# Designing a nanobody against pseudouridine synthase

The target is pseudouridine synthase from Muribacter muris.

Target sequence: MKKSLVALAFLSASVFASSEPQVSQTIPQNAPVLRFGVVDTSNKIAQEVGLTYSIANKHHELCWTAFNLPFQMQNKVVEVFISPKAAQFTSAGATVAYSKDKKTHTITTMMPNRQETVGKCWRFDKNDPLGKYKVDIRVDDIIFPTQTFELVK

Starting nanobody, numbered sequentially along the chain: QVQLVESGGGLVQAGGSLRLSCAVSGRIDGIFTMGWFRQAPGKEREFVATIWAFASRTLYADSVKGRFTISRDTAKNMVFLQMNSLKIEDTALYYCAVERRYDGFTSIIGETSAYWGQGTQVTVSS

A model of the two together, with the target as the first chain:
Amino acid sequence: MKKSLVALAFLSASVFASSEPQVSQTIPQNAPVLRFGVVDTSNKIAQEVGLTYSIANKHHELCWTAFNLPFQMQNKVVEVFISPKAAQFTSAGATVAYSKDKKTHTITTMMPNRQETVGKCWRFDKNDPLGKYKVDIRVDDIIFPTQTFELVK
Amino acid sequence: QVQLVESGGGLVQAGGSLRLSCAVSGRIDGIFTMGWFRQAPGKEREFVATIWAFASRTLYADSVKGRFTISRDTAKNMVFLQMNSLKIEDTALYYCAVERRYDGFTSIIGETSAYWGQGTQVTVSS
């Protein structure tokens, strides 16, 4: 099982950064939101295709994006994958812990916050167990609802 | 060999509208972030709008909120900026930009993973 693409594609935010103190506290206009799903990259612009990841399709990636995060330079991101069978997860720059039965993996990464947004993608292949996965995502103290996807041939 | 070609700029009276287009061509995949930026003479380039391919989320600079709308056509590999209620201060060279995610923790503007168009001029007259 080989999973290790951490890709973060964001445009730089214009932050009211530098020389003046914030006149008021930064208050998010909207609550943080998570979007989670499978994307197809066969077109130049990626397209959401649902929650079924086909390993036969080399253009599928499992991705998520958290929006409307309070501004910070970086966010601590924790992903917990619950796999249908023993698995292996790898991610560049991350700390990975796993359960004895290797069905629960906790991946911890410090990720840049850009435009109040953090996101990540995963690739799966033929060595990954097929079936339904559960994924819990936390960004700093913000805990998002459990997500589910299915890995198929 | 990636090219971003902007079009739709021109001269328009204040209060008018323009629609900018950006066609993405060449050998590229994995574009998740698309945006418009602008630069007026003697000023730094500034952010205008971002659209994420994922979730259709948009973000706007405060100066254009409610007047400008970013959109995309994924099948045609195009990004658009509808500009309504144009003001003299909207006069600038407008750039399309896209970013890939496969290049890791790439920064947004000016990084090697970002691709930029040559720009299209928008001139708003009184």

However plausible they look, all the structures and binding effects here are computed, not measured.

## 1. R57M

Binder R57, in CDR2, rests against target F67 and hydrogen-bonds to target T117. True or false: compared with the starting design, R57M changes predicted binding very little.

Result: False; predicted binding improves, and this variant becomes the current lead. M57 keeps F67, gives up the hydrogen bond and reaches target R35. The nanobody shifts, losing a few other contacts while its T74 gains hydrogen bonds to target N43 and Q47. A neutral side chain probably sits more comfortably beside R35 than a second positive charge.

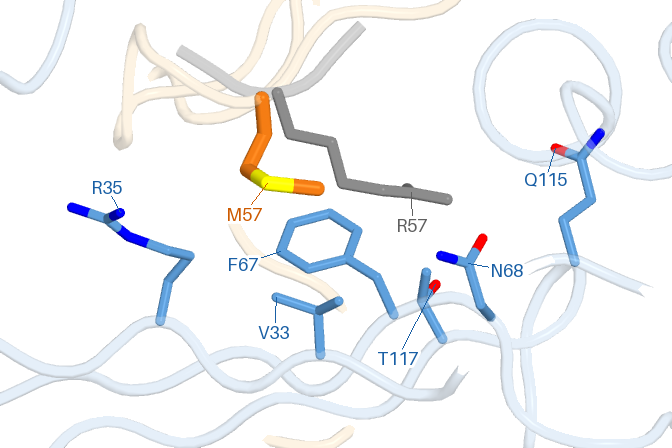
R57M near target V33, R35, F67 and T117, with the old side chain gray, the new one orange and target residues blue. Dashes in these pictures mark polar contacts in a single prediction; the text counts only contacts that most of the models share.

## 2. W52H

In the current lead, W52 of CDR2 lies against target F67. What does W52H do to predicted affinity?

Result: It lowers predicted affinity, so W52 stays. Histidine still meets F67 and also touches target T65 as the pose moves. Its smaller, more polar ring probably covers this hydrophobic surface less well.

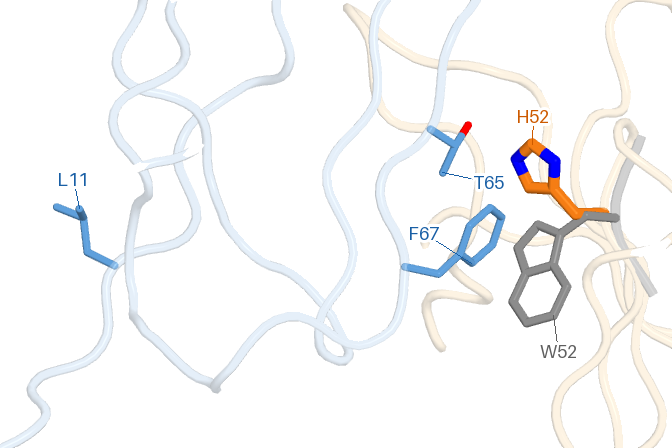
W52H beside target T65 and F67.

## 3. S113V

Binder S113, in CDR3, has no lasting contact with the target. What is the net effect on modelled binding when the current lead takes on S113V?

Result: A large net loss in modelled binding, and the mutation is dropped. Valine finds no partner either, but the nanobody moves and its I31 loses touch with target I45. The contacts do not explain so large an effect.

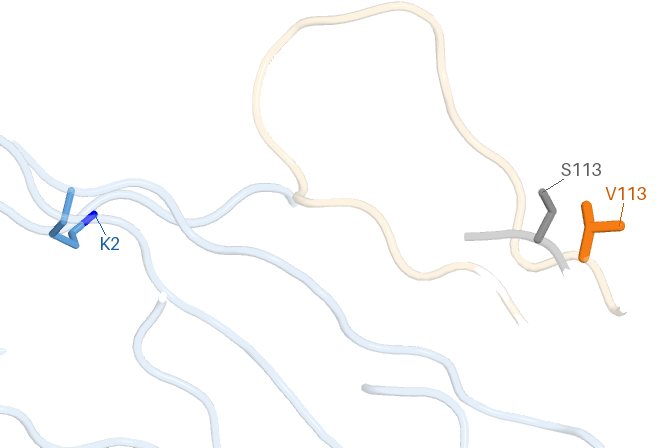
S113V, shown with target K2.

## 4. A53Y

The methyl group of binder A53, in CDR2, touches target A46. True or false: compared with the current lead, A53Y makes little difference to computed binding.

Result: False; computed binding deteriorates sharply, and the lead is unchanged. No reliable bound arrangement emerges, so new contacts cannot be assigned. A tyrosine ring is probably too bulky for the space beside A46.

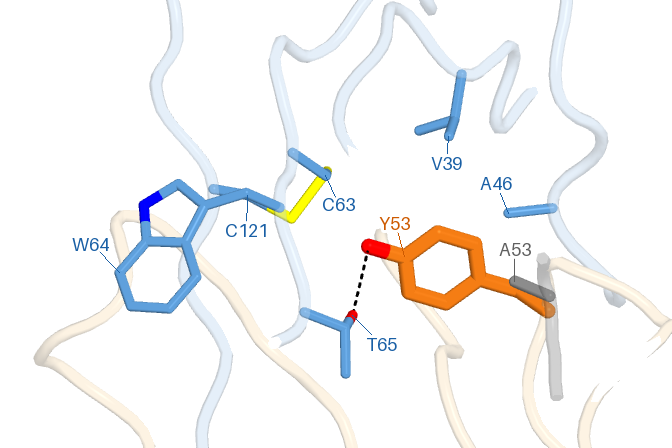
A53Y among target V39, A46, C63, W64, T65 and C121.

## 5. I109P

Binder I109 belongs to CDR3 and does not consistently touch the target. Can you say what I109P does to predicted affinity?

Result: It raises predicted affinity, and I109P joins R57M in the current lead. Proline also stays clear of the target, but the pose adjusts. Binder T50 regains a hydrogen bond to target Q115 and binder W52 meets target T117, while binder T74 loses its bonds to target N43 and Q47. Proline restricts the backbone, so the benefit may come indirectly from the shape of the loop.

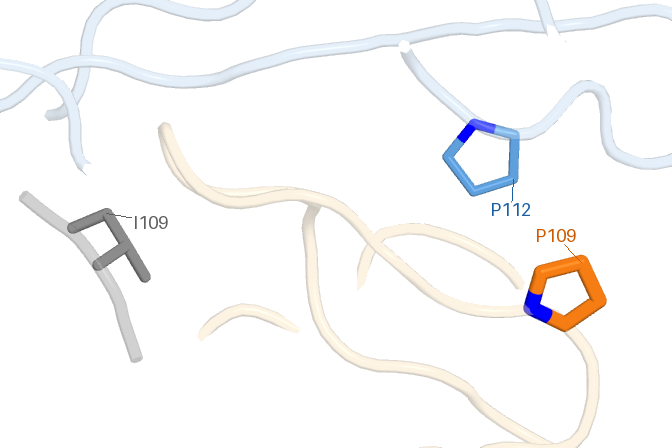
I109P near target P112, with the previous binder laid onto the new pose.

## 6. A53W

Binder A53 still sits against target A46. What net effect on binding is expected if the current lead becomes the A53W variant?

Result: A large net loss is predicted, and tryptophan is rejected. As with tyrosine, the nanobody cannot be placed with confidence. Together the two variants suggest that a large aromatic side chain crowds this site.

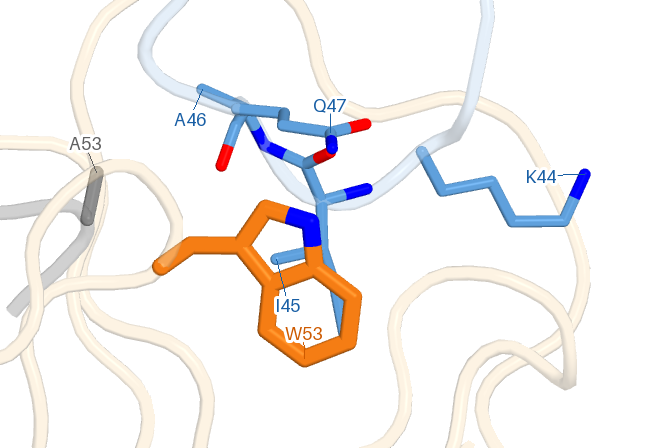
A53W laid onto the earlier pose, beside target K44, I45, A46 and Q47.

## 7. G26Q

In CDR1, the backbone of binder G26 hydrogen-bonds to target K44. True or false: G26Q leaves predicted binding close to that of the current lead.

Result: False; predicted binding becomes far worse, and G26 is kept. The variant has no trustworthy pose. Glycine allows backbone angles that other residues resist, so a side chain here may distort the loop that meets K44.

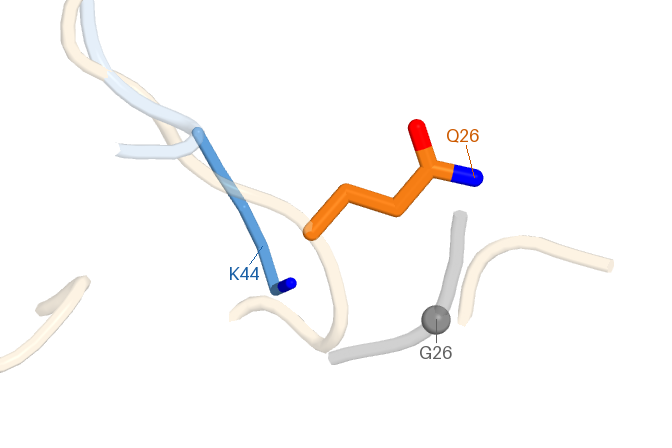
G26Q superimposed on the earlier pose, with target K44.

## 8. F54L

Binder F54, in CDR2, nestles among target strand residues R35, F36, E48, C63, W64 and T65. What does F54L do to modelled affinity?

Result: It lowers modelled affinity greatly, so the lead keeps F54. Leucine holds on to R35, E48 and W64 but lets go of F36, C63 and T65. In the shifted pose, binder T50 loses its hydrogen bond to target Q115, while binder T74 gains one to target N43. Hydrophobicity alone seems insufficient where a broad, flat ring can span the patch.

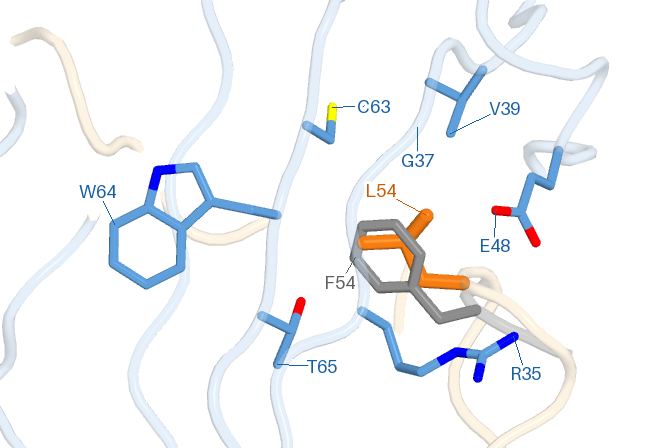
F54L with target R35, E48, C63, W64 and T65, the previous binder overlaid on the new pose.

## 9. A53V

Binder A53 continues to touch only target A46. What is the net effect on predicted binding of giving the current lead A53V?

Result: A net gain in predicted binding, and the lead is now A53V/R57M/I109P. Valine keeps A46 and adds target V39 and Q47, while binder F32 picks up target C121. A compact, branched side chain apparently fills space that alanine leaves empty and that tyrosine and tryptophan would overfill.

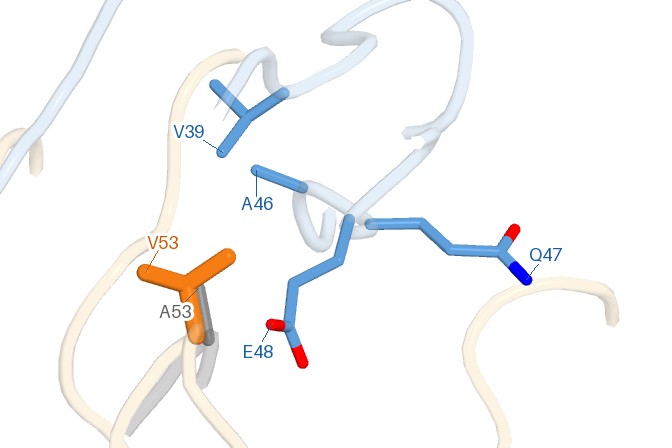
A53V beside target V39, A46, Q47 and E48.

## 10. M57R

Binder M57 now lies against target V33, R35 and F67, and M57R restores the starting residue. True or false: this hardly changes computed binding relative to the current lead.

Result: False; computed binding falls steeply, and M57 remains. Arginine finds no stable contact this time. The pose shifts, and binder W52, V53 and F54 lose target T117, Q47 and F36 respectively, although F54 gains target V39. Both directions of the swap fit the idea that a positive charge is unwelcome near R35.

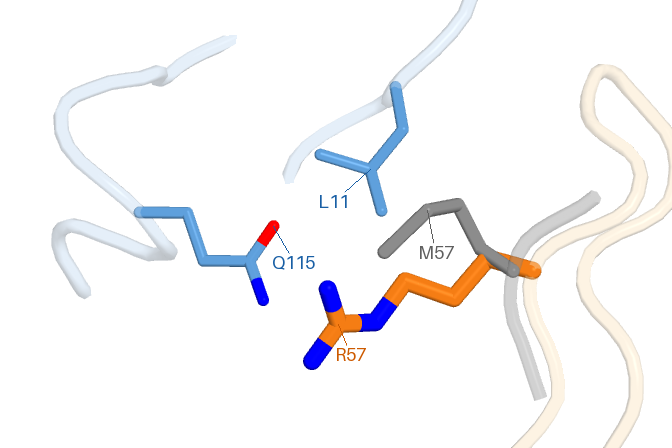
M57R with target L11 and Q115, the previous binder laid onto the new pose.

## 11. G26L

Binder G26 retains its backbone hydrogen bond to target K44. What would you expect G26L to do to affinity?

Result: Predicted affinity drops a long way, and glycine stays. No dependable complex emerges. With polar glutamine and hydrophobic leucine faring alike, the likely need is for glycine's small size or backbone freedom.

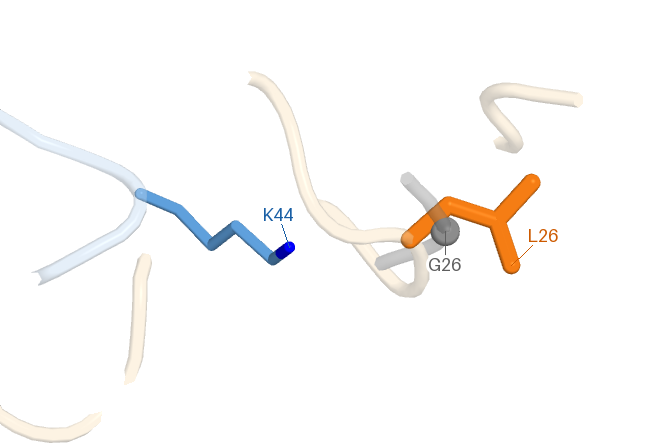
G26L next to target K44.

## 12. S56E

Binder S56, in CDR2, hydrogen-bonds to target R35. On balance, what happens to modelled binding when the current lead acquires S56E?

Result: A net loss in modelled binding, so S56 is retained. Glutamate could in principle pair with arginine, yet it forms no persistent contact, and binder F54 loses target F36. The longer side chain may simply not suit a geometry that serine satisfies.

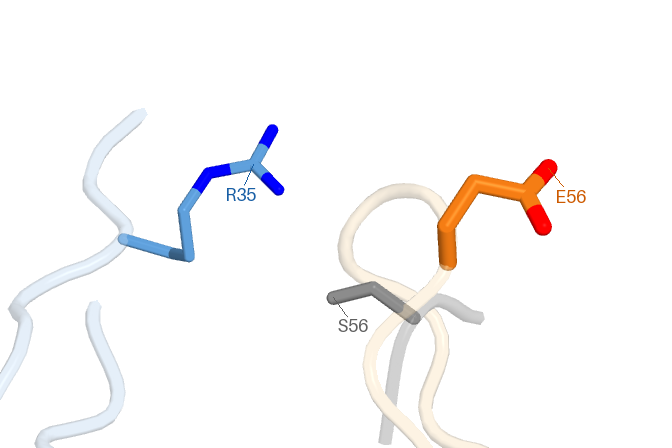
S56E near target R35.

## 13. F54L with V53 present

With valine now beside it, binder F54 contacts target R35, F36, E48, C63, W64, T65 and F67. True or false: in this lead, F54L has little effect on predicted binding.

Result: False; predicted binding again deteriorates severely, and F54 stays. The pose moves, and leucine keeps R35, E48, C63 and W64 but misses F36, T65 and F67. The extra packing from binder V53 does not appear to make up for the missing ring.

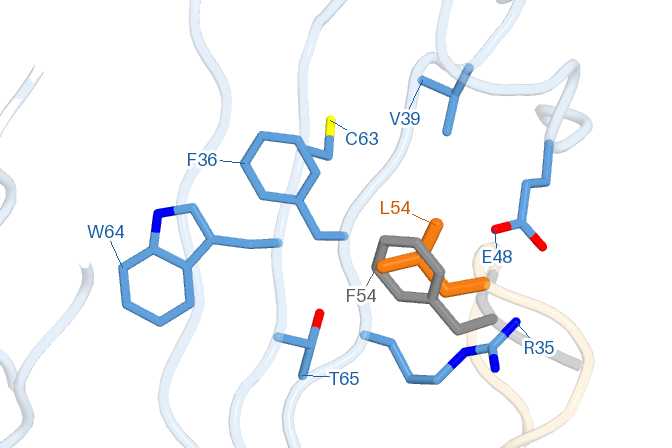
F54L among target R35, F36, E48, C63, W64 and T65.

## 14. E111P

Binder E111, in CDR3, only grazes target R114. What does E111P do to computed affinity?

Result: It leaves computed affinity about the same, and the mutation is not carried forward. Proline makes no regular contact. As the nanobody resettles, its F54, R101 and F105 gain target V39, C121 and G119 respectively, while its T50 and W52 lose target Q115. These changes may roughly cancel.

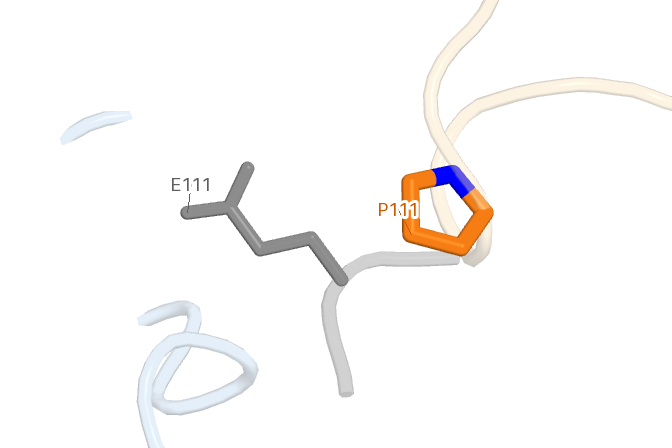
E111P, with the previous binder overlaid on the new pose and no target residue near enough to draw.

## 15. I31W

Binder I31, in CDR1, forms backbone-to-backbone hydrogen bonds with target K44 and A46 and leans on target K44 and I45. What is the net effect on predicted binding if the current lead becomes the I31W variant?

Result: A large net loss in predicted binding, so I31 is kept. The variant's placement is too uncertain to give contacts. Tryptophan's bulk may hold the two backbones too far apart to pair.

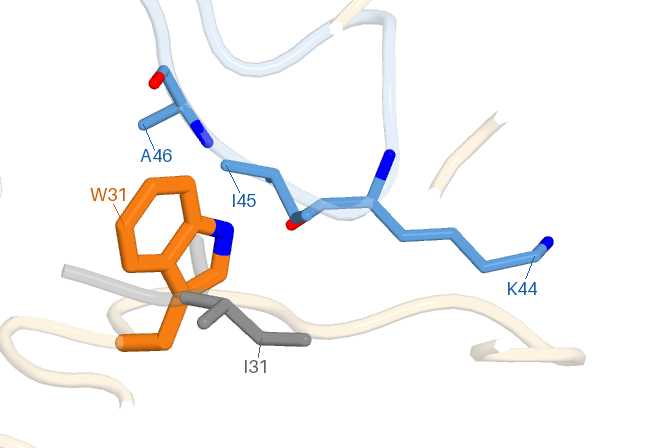
I31W laid onto the earlier pose, beside target K44, I45 and A46.

## 16. I28E

Binder I28, also in CDR1, lies along target K44. True or false: compared with the current lead, I28E barely alters modelled binding.

Result: False; modelled binding weakens, and I28 stays. Glutamate merely brushes K44, forming no salt bridge, and binder I31 loses target I45. Lysine has a long hydrocarbon stem, and covering it probably matters more here than offering an opposite charge.

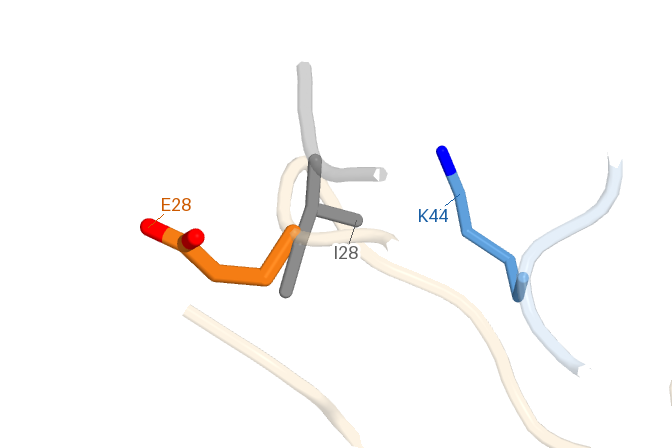
I28E beside target K44.

## 17. I108N

Binder I108, in CDR3, makes a hydrophobic contact with target M73. Can you tell what I108N does to predicted affinity?

Result: It lowers predicted affinity substantially, and the mutation is discarded. Asparagine has no firm contact and the pose shifts. Binder R101 loses its salt bridge to target E61, and binder I31 and F54 part from target I45 and F36 respectively. The contact with M73 may help anchor CDR3 and steady the wider interface.

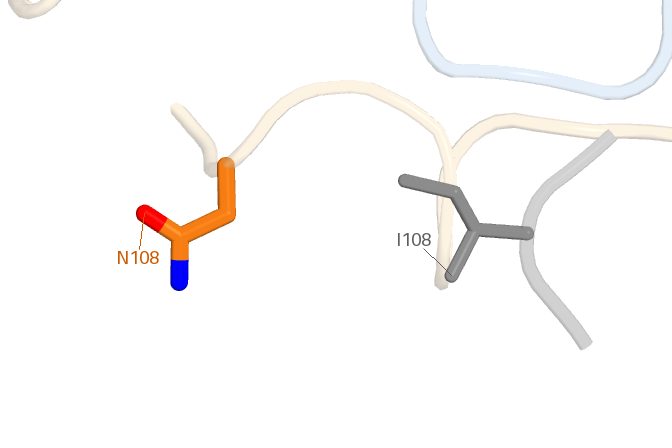
I108N, with the previous binder laid onto the new pose and no target residue within drawing range.

## The final design and what this target wants

The best design is A53V/R57M/I109P, predicted to bind far better than the start, with a confidently modelled interface.

Final sequence: QVQLVESGGGLVQAGGSLRLSCAVSGRIDGIFTMGWFRQAPGKEREFVATIWVFASMTLYADSVKGRFTISRDTAKNMVFLQMNSLKIEDTALYYCAVERRYDGFTSIPGETSAYWGQGTQVTVSS

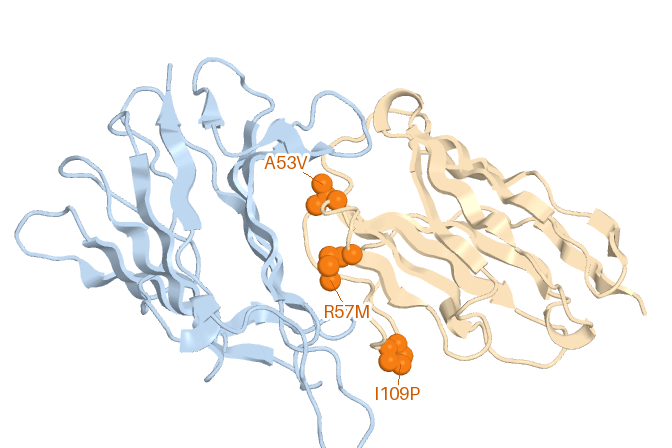
The final complex, with the target pale blue, the binder pale orange and the A53V/R57M/I109P side chains as orange spheres.

The predictions favor a CDR1 that fits closely against the target loop from K44 to A46. That means glycine at binder position 26 and isoleucine at 28 and 31, with the backbone at 31 close enough to pair with the target's.

Against the target's strands, they favor a largely hydrophobic CDR2: tryptophan at 52, compact valine at 53, a phenylalanine ring at 54 and neutral methionine at 57. A short serine at 56 supplies a hydrogen bond to target R35.

In CDR3, they favor hydrophobic I108 against target M73, along with P109 and S113, whose effects seem indirect. Binder E99 and R101 form salt bridges with target R114 and E61 respectively, although no variant tests them directly.

The changes to avoid, on these predictions, are large aromatics at binder positions 31 and 53, replacing glycine at 26, smaller side chains at 52 and 54, positive charge at 57, a polar residue at 108 and valine at 113. Glutamate at 28 or 56 is also disfavored, even with a positively charged target residue nearby.